The target is a YqaJ viral recombinase domain-containing protein.

Target sequence: MTSTLPQRSPAWHAARRGKLTASNIGAALGLCPWTSRQQAFERALGKESFVGNEATRWGTENEPNGILAYTAHTGNYVQSTGLHVHPNISWLAGSPDGLVGDVGLIEVKCPYWRKKDGTRVHREVPAHYYMQVNLCLAITAREWCDFISWTPEGYAVYRIHTDVALHDAMLPHYSNFFAAMQRGAAKAPPLTKDELESIRSNVVSSMAKCVDYSFWKNTDPEAPPPSPTTSDDAGNDSLKRKWEFSSDD

Starting binder: MTPKETLAIANIFMEIYHALQQELKANPEYAKEIKAALRIVREILKILAPMLIKRIIEQIERGEGDDDN

Structure prediction before any mutation:
């Protein structure tokens, strides 16, 4: 089921209750450096309320600025969207930051920027955000997501392609996590060391295959060059041509 | 102009851009004219994006958190 409920509205919050959501999935898999699997579990059950801070407000306030930069740079119009529920798995949901045409998504991250030398755009896609995008792609049945990292000093765009095999491999972990949510367990079911290593290995292998750094727009002069990737097909857009915004036609 | 006002103007042009893309699909016989219009609107967006950035930085440096609408 697809919903157009505005993100962060009361109706949007209500629709997310009791679901395993894409923004929470990286922590649920043990991949998030600042949110534990147990915290993700409590959040999914509604036992942990989110309290905003300067960094989260910055991200929310600047999401439209990242979208403007993206559309100006790529020529891709971004359609507003809300909560998407997996068509066959009613407890899997995600809210991509926008839709592009019939086959694309976007996800916007705005690192908290305070001084010109302190904060930089993401130089790679973090594993927990990669999994957020992978789940959103599976839920929406779309082909790619442009991951946008934006600060006032520059932005980067990385194209993430759908990896169905990764989604299928992770689905048992999602199911086990959700089953414990349904039982009202106090603790998330633990992941063994071997399970964590397998998850990380699958994610790293998938990222090497499905993240295309050739869509990098480098406006940070100290940013390292992206890792080499396989070229896209004949439809490479202007992101590969440094600083050229007029590549239409 | 405030960052919020600048973004509102930019959103108008983004909607015009979208409408022109829909016209291109519906009227391929006018593709040259519609693509020329798309280029013009995209150039306007390329002007508005750095203007918005400038306004945001100015607001932060003054210590004002946001503008009321």
């Amino acid at each position: 089921m697809t919903s157009t409920l505005p993100q962060r509205s009361p109706a949007w919050h209500a629709a997310r209750r009791g679901k395993l959501t894409a923004s929470n999935i990286g922590a649920a898999l043990g991949l998030c450096p600042w949110t534990s699997r147990q915290q993700a579990f409590e959040r999914a059950l509604g036992k942990e309320s989110f309290v905003g801070n300067e960094a989260t407000r910055w991200g929310t306030e600047n999401e439209p600025n990242g979208i403007l930069a993206y559309t100006a740079h790529t020529g891709n119009y971004v359609q507003s969207t809300g909560l998407h529920v997996h068509p066959n798995i009613s407890w899997l949901a995600g809210s991509p930051d926008g839709l592009v045409g019939d086959v694309g998504l976007i996800e916007v991250k705005c690192p908290y920027w305070r001084k010109k030398d302190g904060t930089r755009v993401h130089r790679e896609v973090p594993a927990h955000y990669y999994m957020q995008v992978n789940l959103c792609l599976a839920i929406t049945a779309r082909e790619w997501c442009d991951f946008i990292s934006w600060t006032p000093e520059g932005y980067a765009v990385y194209r993430i392609h759908t990896d169905v095999a990764l989604h299928d491999a992770m689905l048992p972990h999602y199911s086990n996590f959700f089953a414990a949510m349904q039982r009202g367990a106090a603790k998330a079911p633990p992941l063994t060391k071997d399970e964590l290593e397998s998850i990380r290995s699958n994610v790293v292998s998938s990222m090497a295959k499905c993240v295309d750094y050739s869509f990098w727009k480098n406006t940070d002069p100290e940013a390292p060059p992206p890792s080499p990737t396989t070229s896209d097909d004949a439809g490479n857009d202007s992101l590969k041509r440094k600083w050229e915004f007029s590549s239409d036609d | 102009m405030t960052p919020k006002e600048t973004l509102a103007i930019a959103n108008i042009f983004m909607e015009i851009y979208h409408a022109l893309q829909q016209e291109l699909k519906a009227n391929p016989e006018y593709a040259k004219e519609i693509k020329a219009a798309l280029r013009i609107v995209r150039e306007i967006l390329k002007i508005l994006a750095p203007m918005l950035i400038k306004r945001i930085i100015e607001q932060i440096e003054r210590g004002e958190g946001d503008d009321d609408n």

All structures and binding outcomes described here are computed, not measured.

The first variant carries R42W and I56V, both in the binder's second helix, and ranks far worse than the starting design. R42 originally hydrogen-bonds to the backbone of target A72 and H73 and lies against G75, while I56 only grazes target W58, N62, N65 and W150. The variant yields no reliable binding pose, and the effects of its mutations cannot be separated.

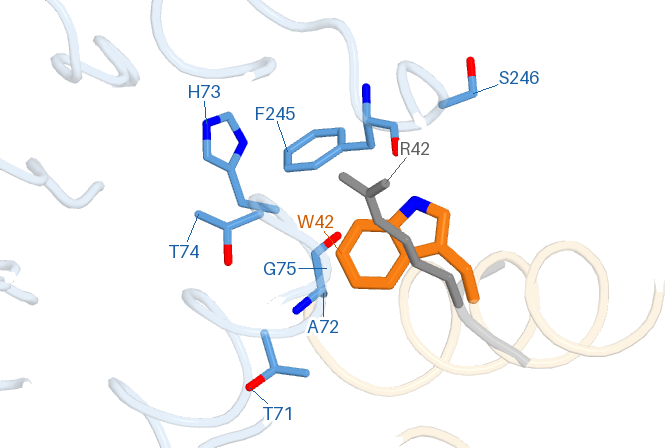
R42W overlaid on the earlier pose near target A72, H73 and G75, with the old side chain gray, the new one orange and target residues blue. Dashes in these pictures mark polar contacts in a single prediction; the description keeps to bonds found in a majority of the models.

R42N alone has far lower predicted affinity. Asparagine can donate hydrogen bonds, but may be too short to reach the target backbone as arginine does. With no dependable pose, this remains an inference.

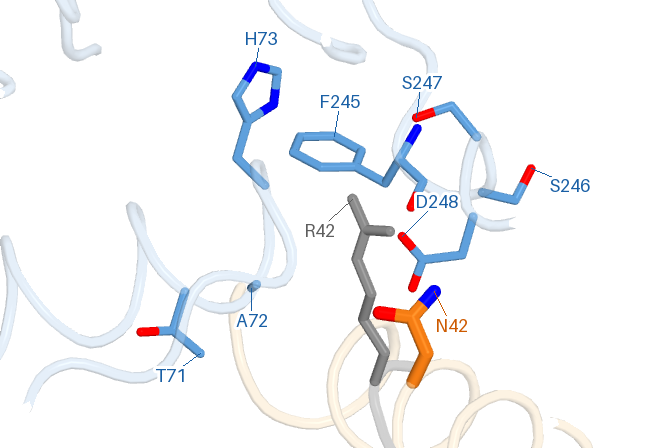
R42N overlaid on the earlier pose, beside target T71, A72 and H73.

With R42Y, the binder underperforms badly in silico and cannot be placed with confidence. Tyrosine's rigid ring and lone hydroxyl plausibly make a poor substitute for arginine's flexible array of donors.

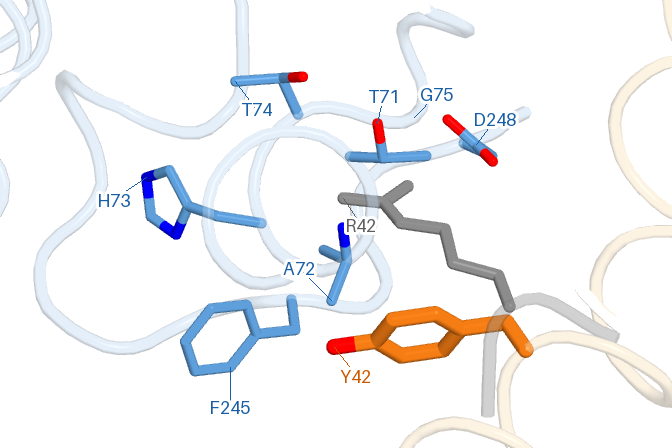
R42Y overlaid on the earlier pose, with target residues T71 through G75.

Y17E, in the binder's first helix, is expected to give a much weaker binder. Y17 rests on target G75 and hydrogen-bonds to its backbone. The variant's placement is uncertain, but glutamate removes the ring and may bring a negative charge uncomfortably close to backbone carbonyls.

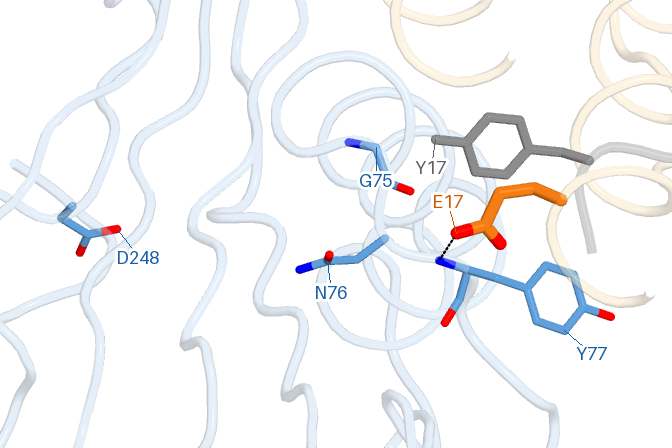
Y17E near target G75, N76 and Y77.

The second-helix pair K46Y and L48F is computed to be strongly unfavorable. In the starting design, K46 leans on target A72 and L48 just brushes target L68. Either aromatic ring might crowd this area, though there is no trustworthy pose to identify the cause.

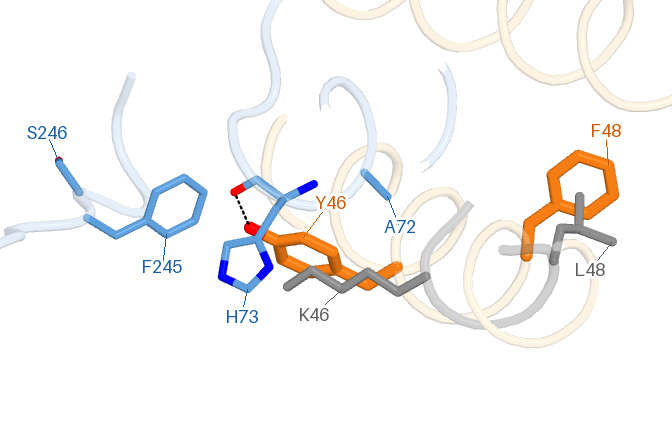
K46Y and L48F, with target A72 and H73.

Predicted affinity is far lower for L45Q. This second-helix leucine sits against target L68 and A72, a nonpolar patch on a helix. No convincing complex emerges with glutamine, perhaps because its amide would have to shed water without gaining a hydrogen-bond partner.

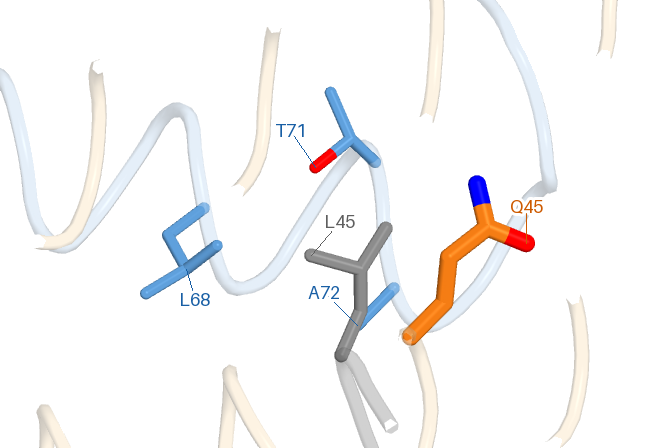
L45Q beside target L68, T71 and A72.

R42K ranks far worse than the starting design, and its binding mode is unresolved. Lysine preserves the positive charge, so charge alone appears insufficient here. The shape of the group donating hydrogen bonds to the target backbone probably matters too.

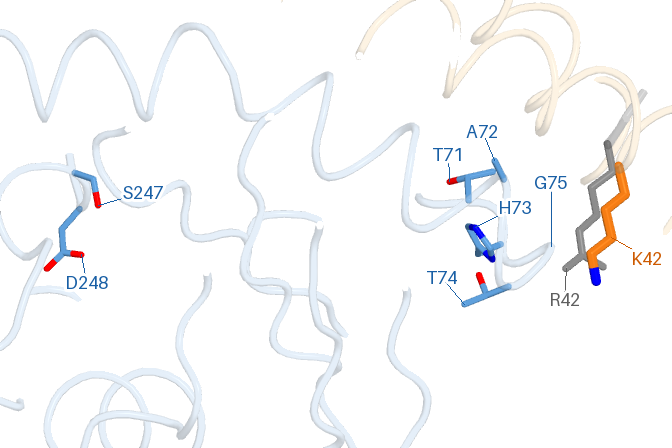
R42K with target A72, H73 and G75.

L52V, in the second helix, outperforms the starting design in silico. Leucine presses against target N65, whereas the shorter valine only skims N65 and L68. Less bulk may fit more comfortably beside the polar asparagine, although the contacts alone do not explain the gain. This variant becomes the working design.

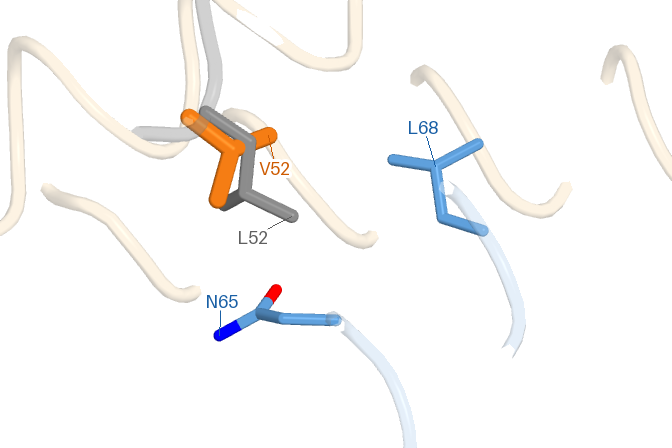
L52V next to target N65 and L68.

Adding I53S gives higher predicted affinity. Isoleucine touches target W150 and P152; serine keeps only P152, and binder I56, a helical turn away, now reaches that proline as well. The smaller side chain may let the second helix settle closer to this target loop. I53S joins L52V in the working design.

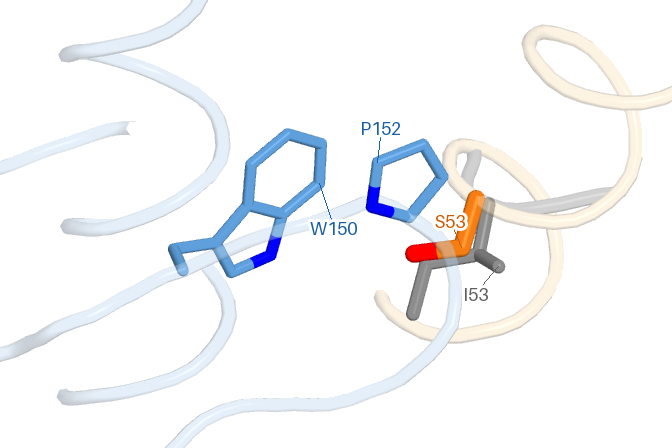
I53S near target W150 and P152, with the old binder overlaid on the new pose.

R42H ranks about level with the working design. Histidine retains the hydrogen bond to the backbone of target A72 and lies against A72 and G75, but the bond to H73 disappears, as does binder K46's contact with A72. Histidine may preserve enough of arginine's role, or the improved binder may tolerate changes here more readily than the starting design. R42 is kept.

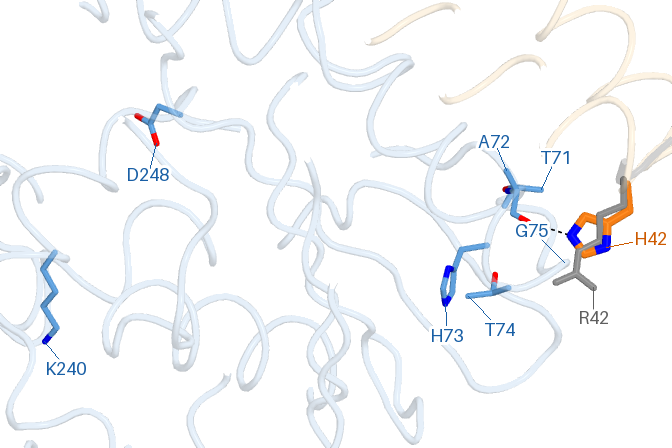
R42H alongside target A72, H73 and G75.

Together, H18K in the first helix and K46R in the second leave predicted affinity essentially unchanged. Position 18 still meets target Y77, and position 46 still meets target A72. These packing contacts seem to accept more than one side chain, and neither mutation is carried forward.

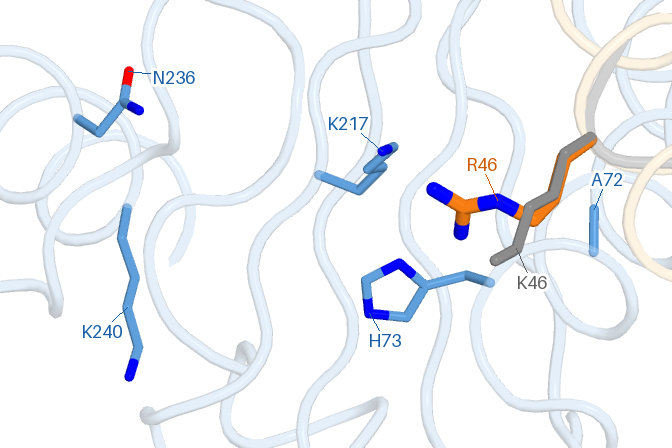
K46R with target A72, H73 and K217.

The I57H variant is expected to be a weaker binder. Both side chains reach from the second helix to target W113 and P152, so no contact partner is lost. The more polar, flat imidazole presumably suits these rings less well than isoleucine, which stays.

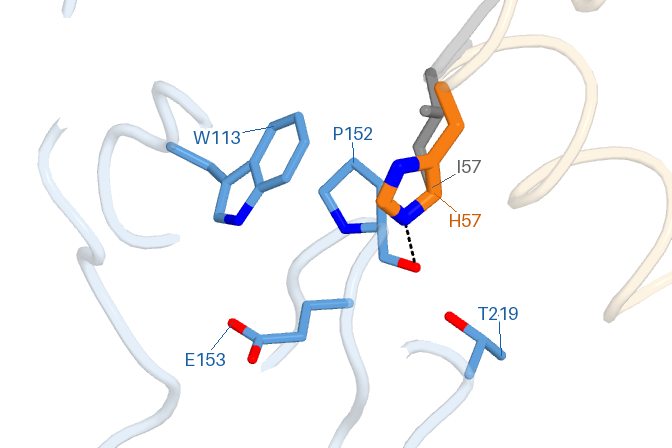
I57H beside target W113, P152 and E153.

Combining P50D in the second helix with G65Y in the loop beyond it is computed to be favorable. Neither original residue has a persistent contact with the target. Now D50 forms a salt bridge with target K217, while Y65 lies against target W58 and hydrogen-bonds to target E61. Removing a proline may also steady the helix. Either mutation or both could account for the gain, and both enter the working design.

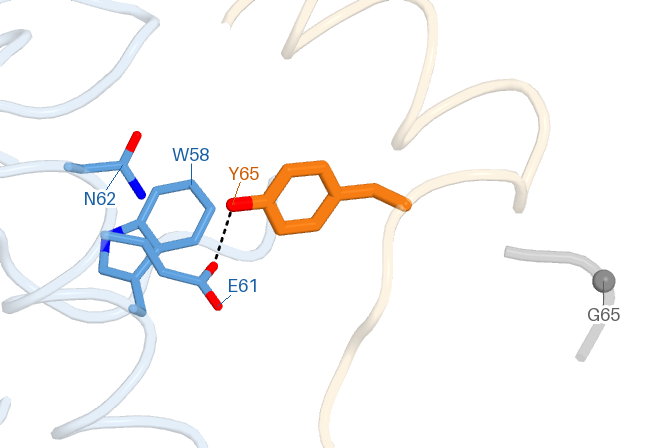
G65Y near target W58, E61 and N62, with the old binder overlaid on the new pose.

D68N is computed to be about neutral. Neither aspartate nor asparagine engages the target steadily from this position in the binder's tail, which probably explains why removing the charge matters so little. The working design keeps D68.

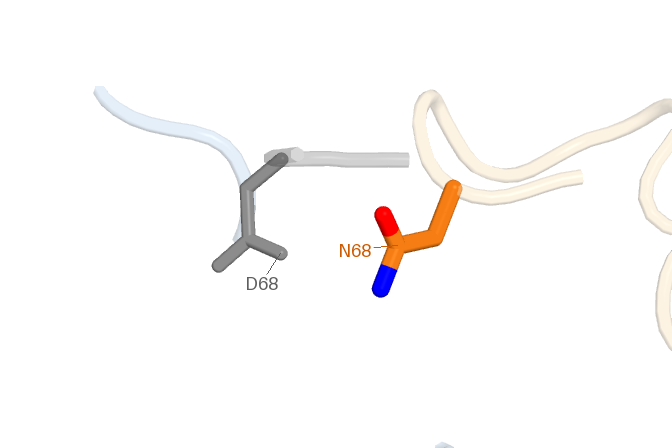
D68N with the old binder overlaid on the new pose and no target residue close enough to draw.

A variant with Y17F and E61R performs much like the working design in silico. F17 loses the hydrogen bond to target G75 but contacts both G75 and T71. In the second helix, binder E61 forms a salt bridge with target K115; R61 instead sits against that like charge while pairing with target D220 and E222. Gains and losses may cancel, and neither mutation is retained.

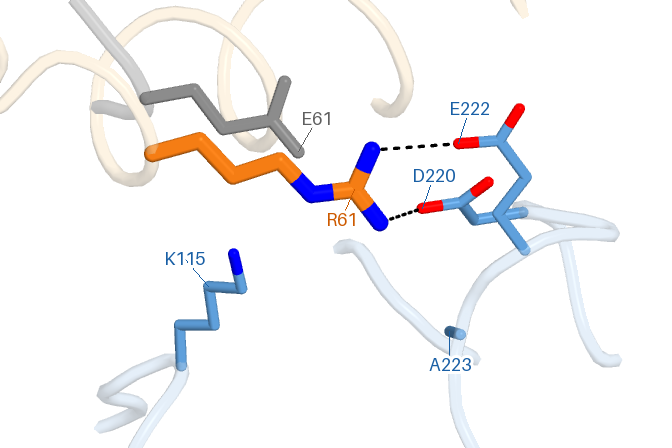
Binder E61R among target K115, D220 and E222.

Y17L with R42Q also ranks about the same as the working design. L17 stays against target G75 without a hydrogen bond. Q42 touches target A72 and bonds to its backbone, giving up H73 and G75. This suggests that nonpolar contact at position 17 and a well-placed donor at 42 can suffice in this background. The working design is unchanged.

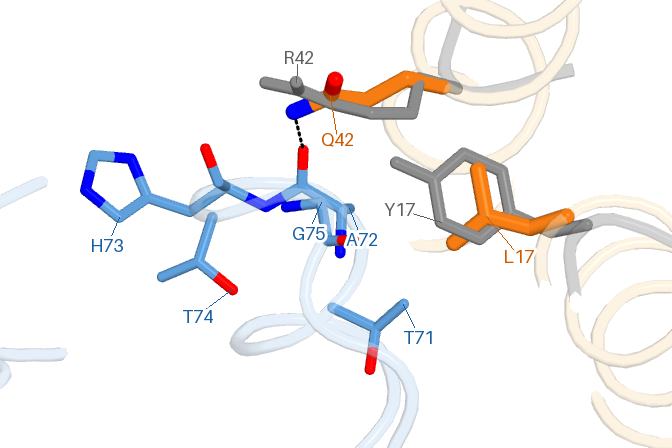
R42Q and Y17L with target residues T71 through G75.

The best design overall carries L52V, I53S, P50D and G65Y. It ranks far better than the starting design, and its interface is predicted with confidence.

Final binder: MTPKETLAIANIFMEIYHALQQELKANPEYAKEIKAALRIVREILKILADMVSKRIIEQIERGEYDDDN

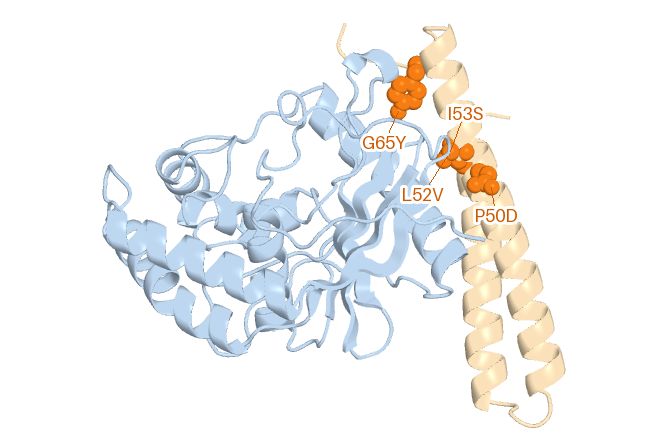
The whole final complex, with the target pale blue, the binder pale orange and side chains that differ from the start as orange spheres.

The predictions favor a binder that covers the target helix around L68 and A72 with nonpolar side chains, here L7, A10, M14, L45 and A49. Another nonpolar group, binder I56, I57 and I60, covers target W58, W113 and P152. Between these patches, smaller residues are preferred: valine at binder position 52 and serine at 53.

Along the target backbone from A72 to G75, the modelled hydrogen bonds come from binder Y17, Q21 and R42, while E15 and H18 engage nearby target Y77. Position 42 appears to want a donor that reaches the backbone of target A72, and position 17 an aromatic or aliphatic side chain. Histidine or glutamine at 42 and phenylalanine or leucine at 17 are tolerated, though they are tested only in improved designs and, apart from histidine, only in paired mutations. Binder D50 and Y65 are favored as a pair, placing an acid by target K217 and a hydrogen-bonding ring by target W58 and E61.

The predictions disfavor polar replacements on the nonpolar patches, as in L45Q and I57H. In the starting binder, they also disfavor glutamate at 17, the aromatic pair at 46 and 48, R42W combined with I56V, and asparagine, tyrosine or lysine at 42.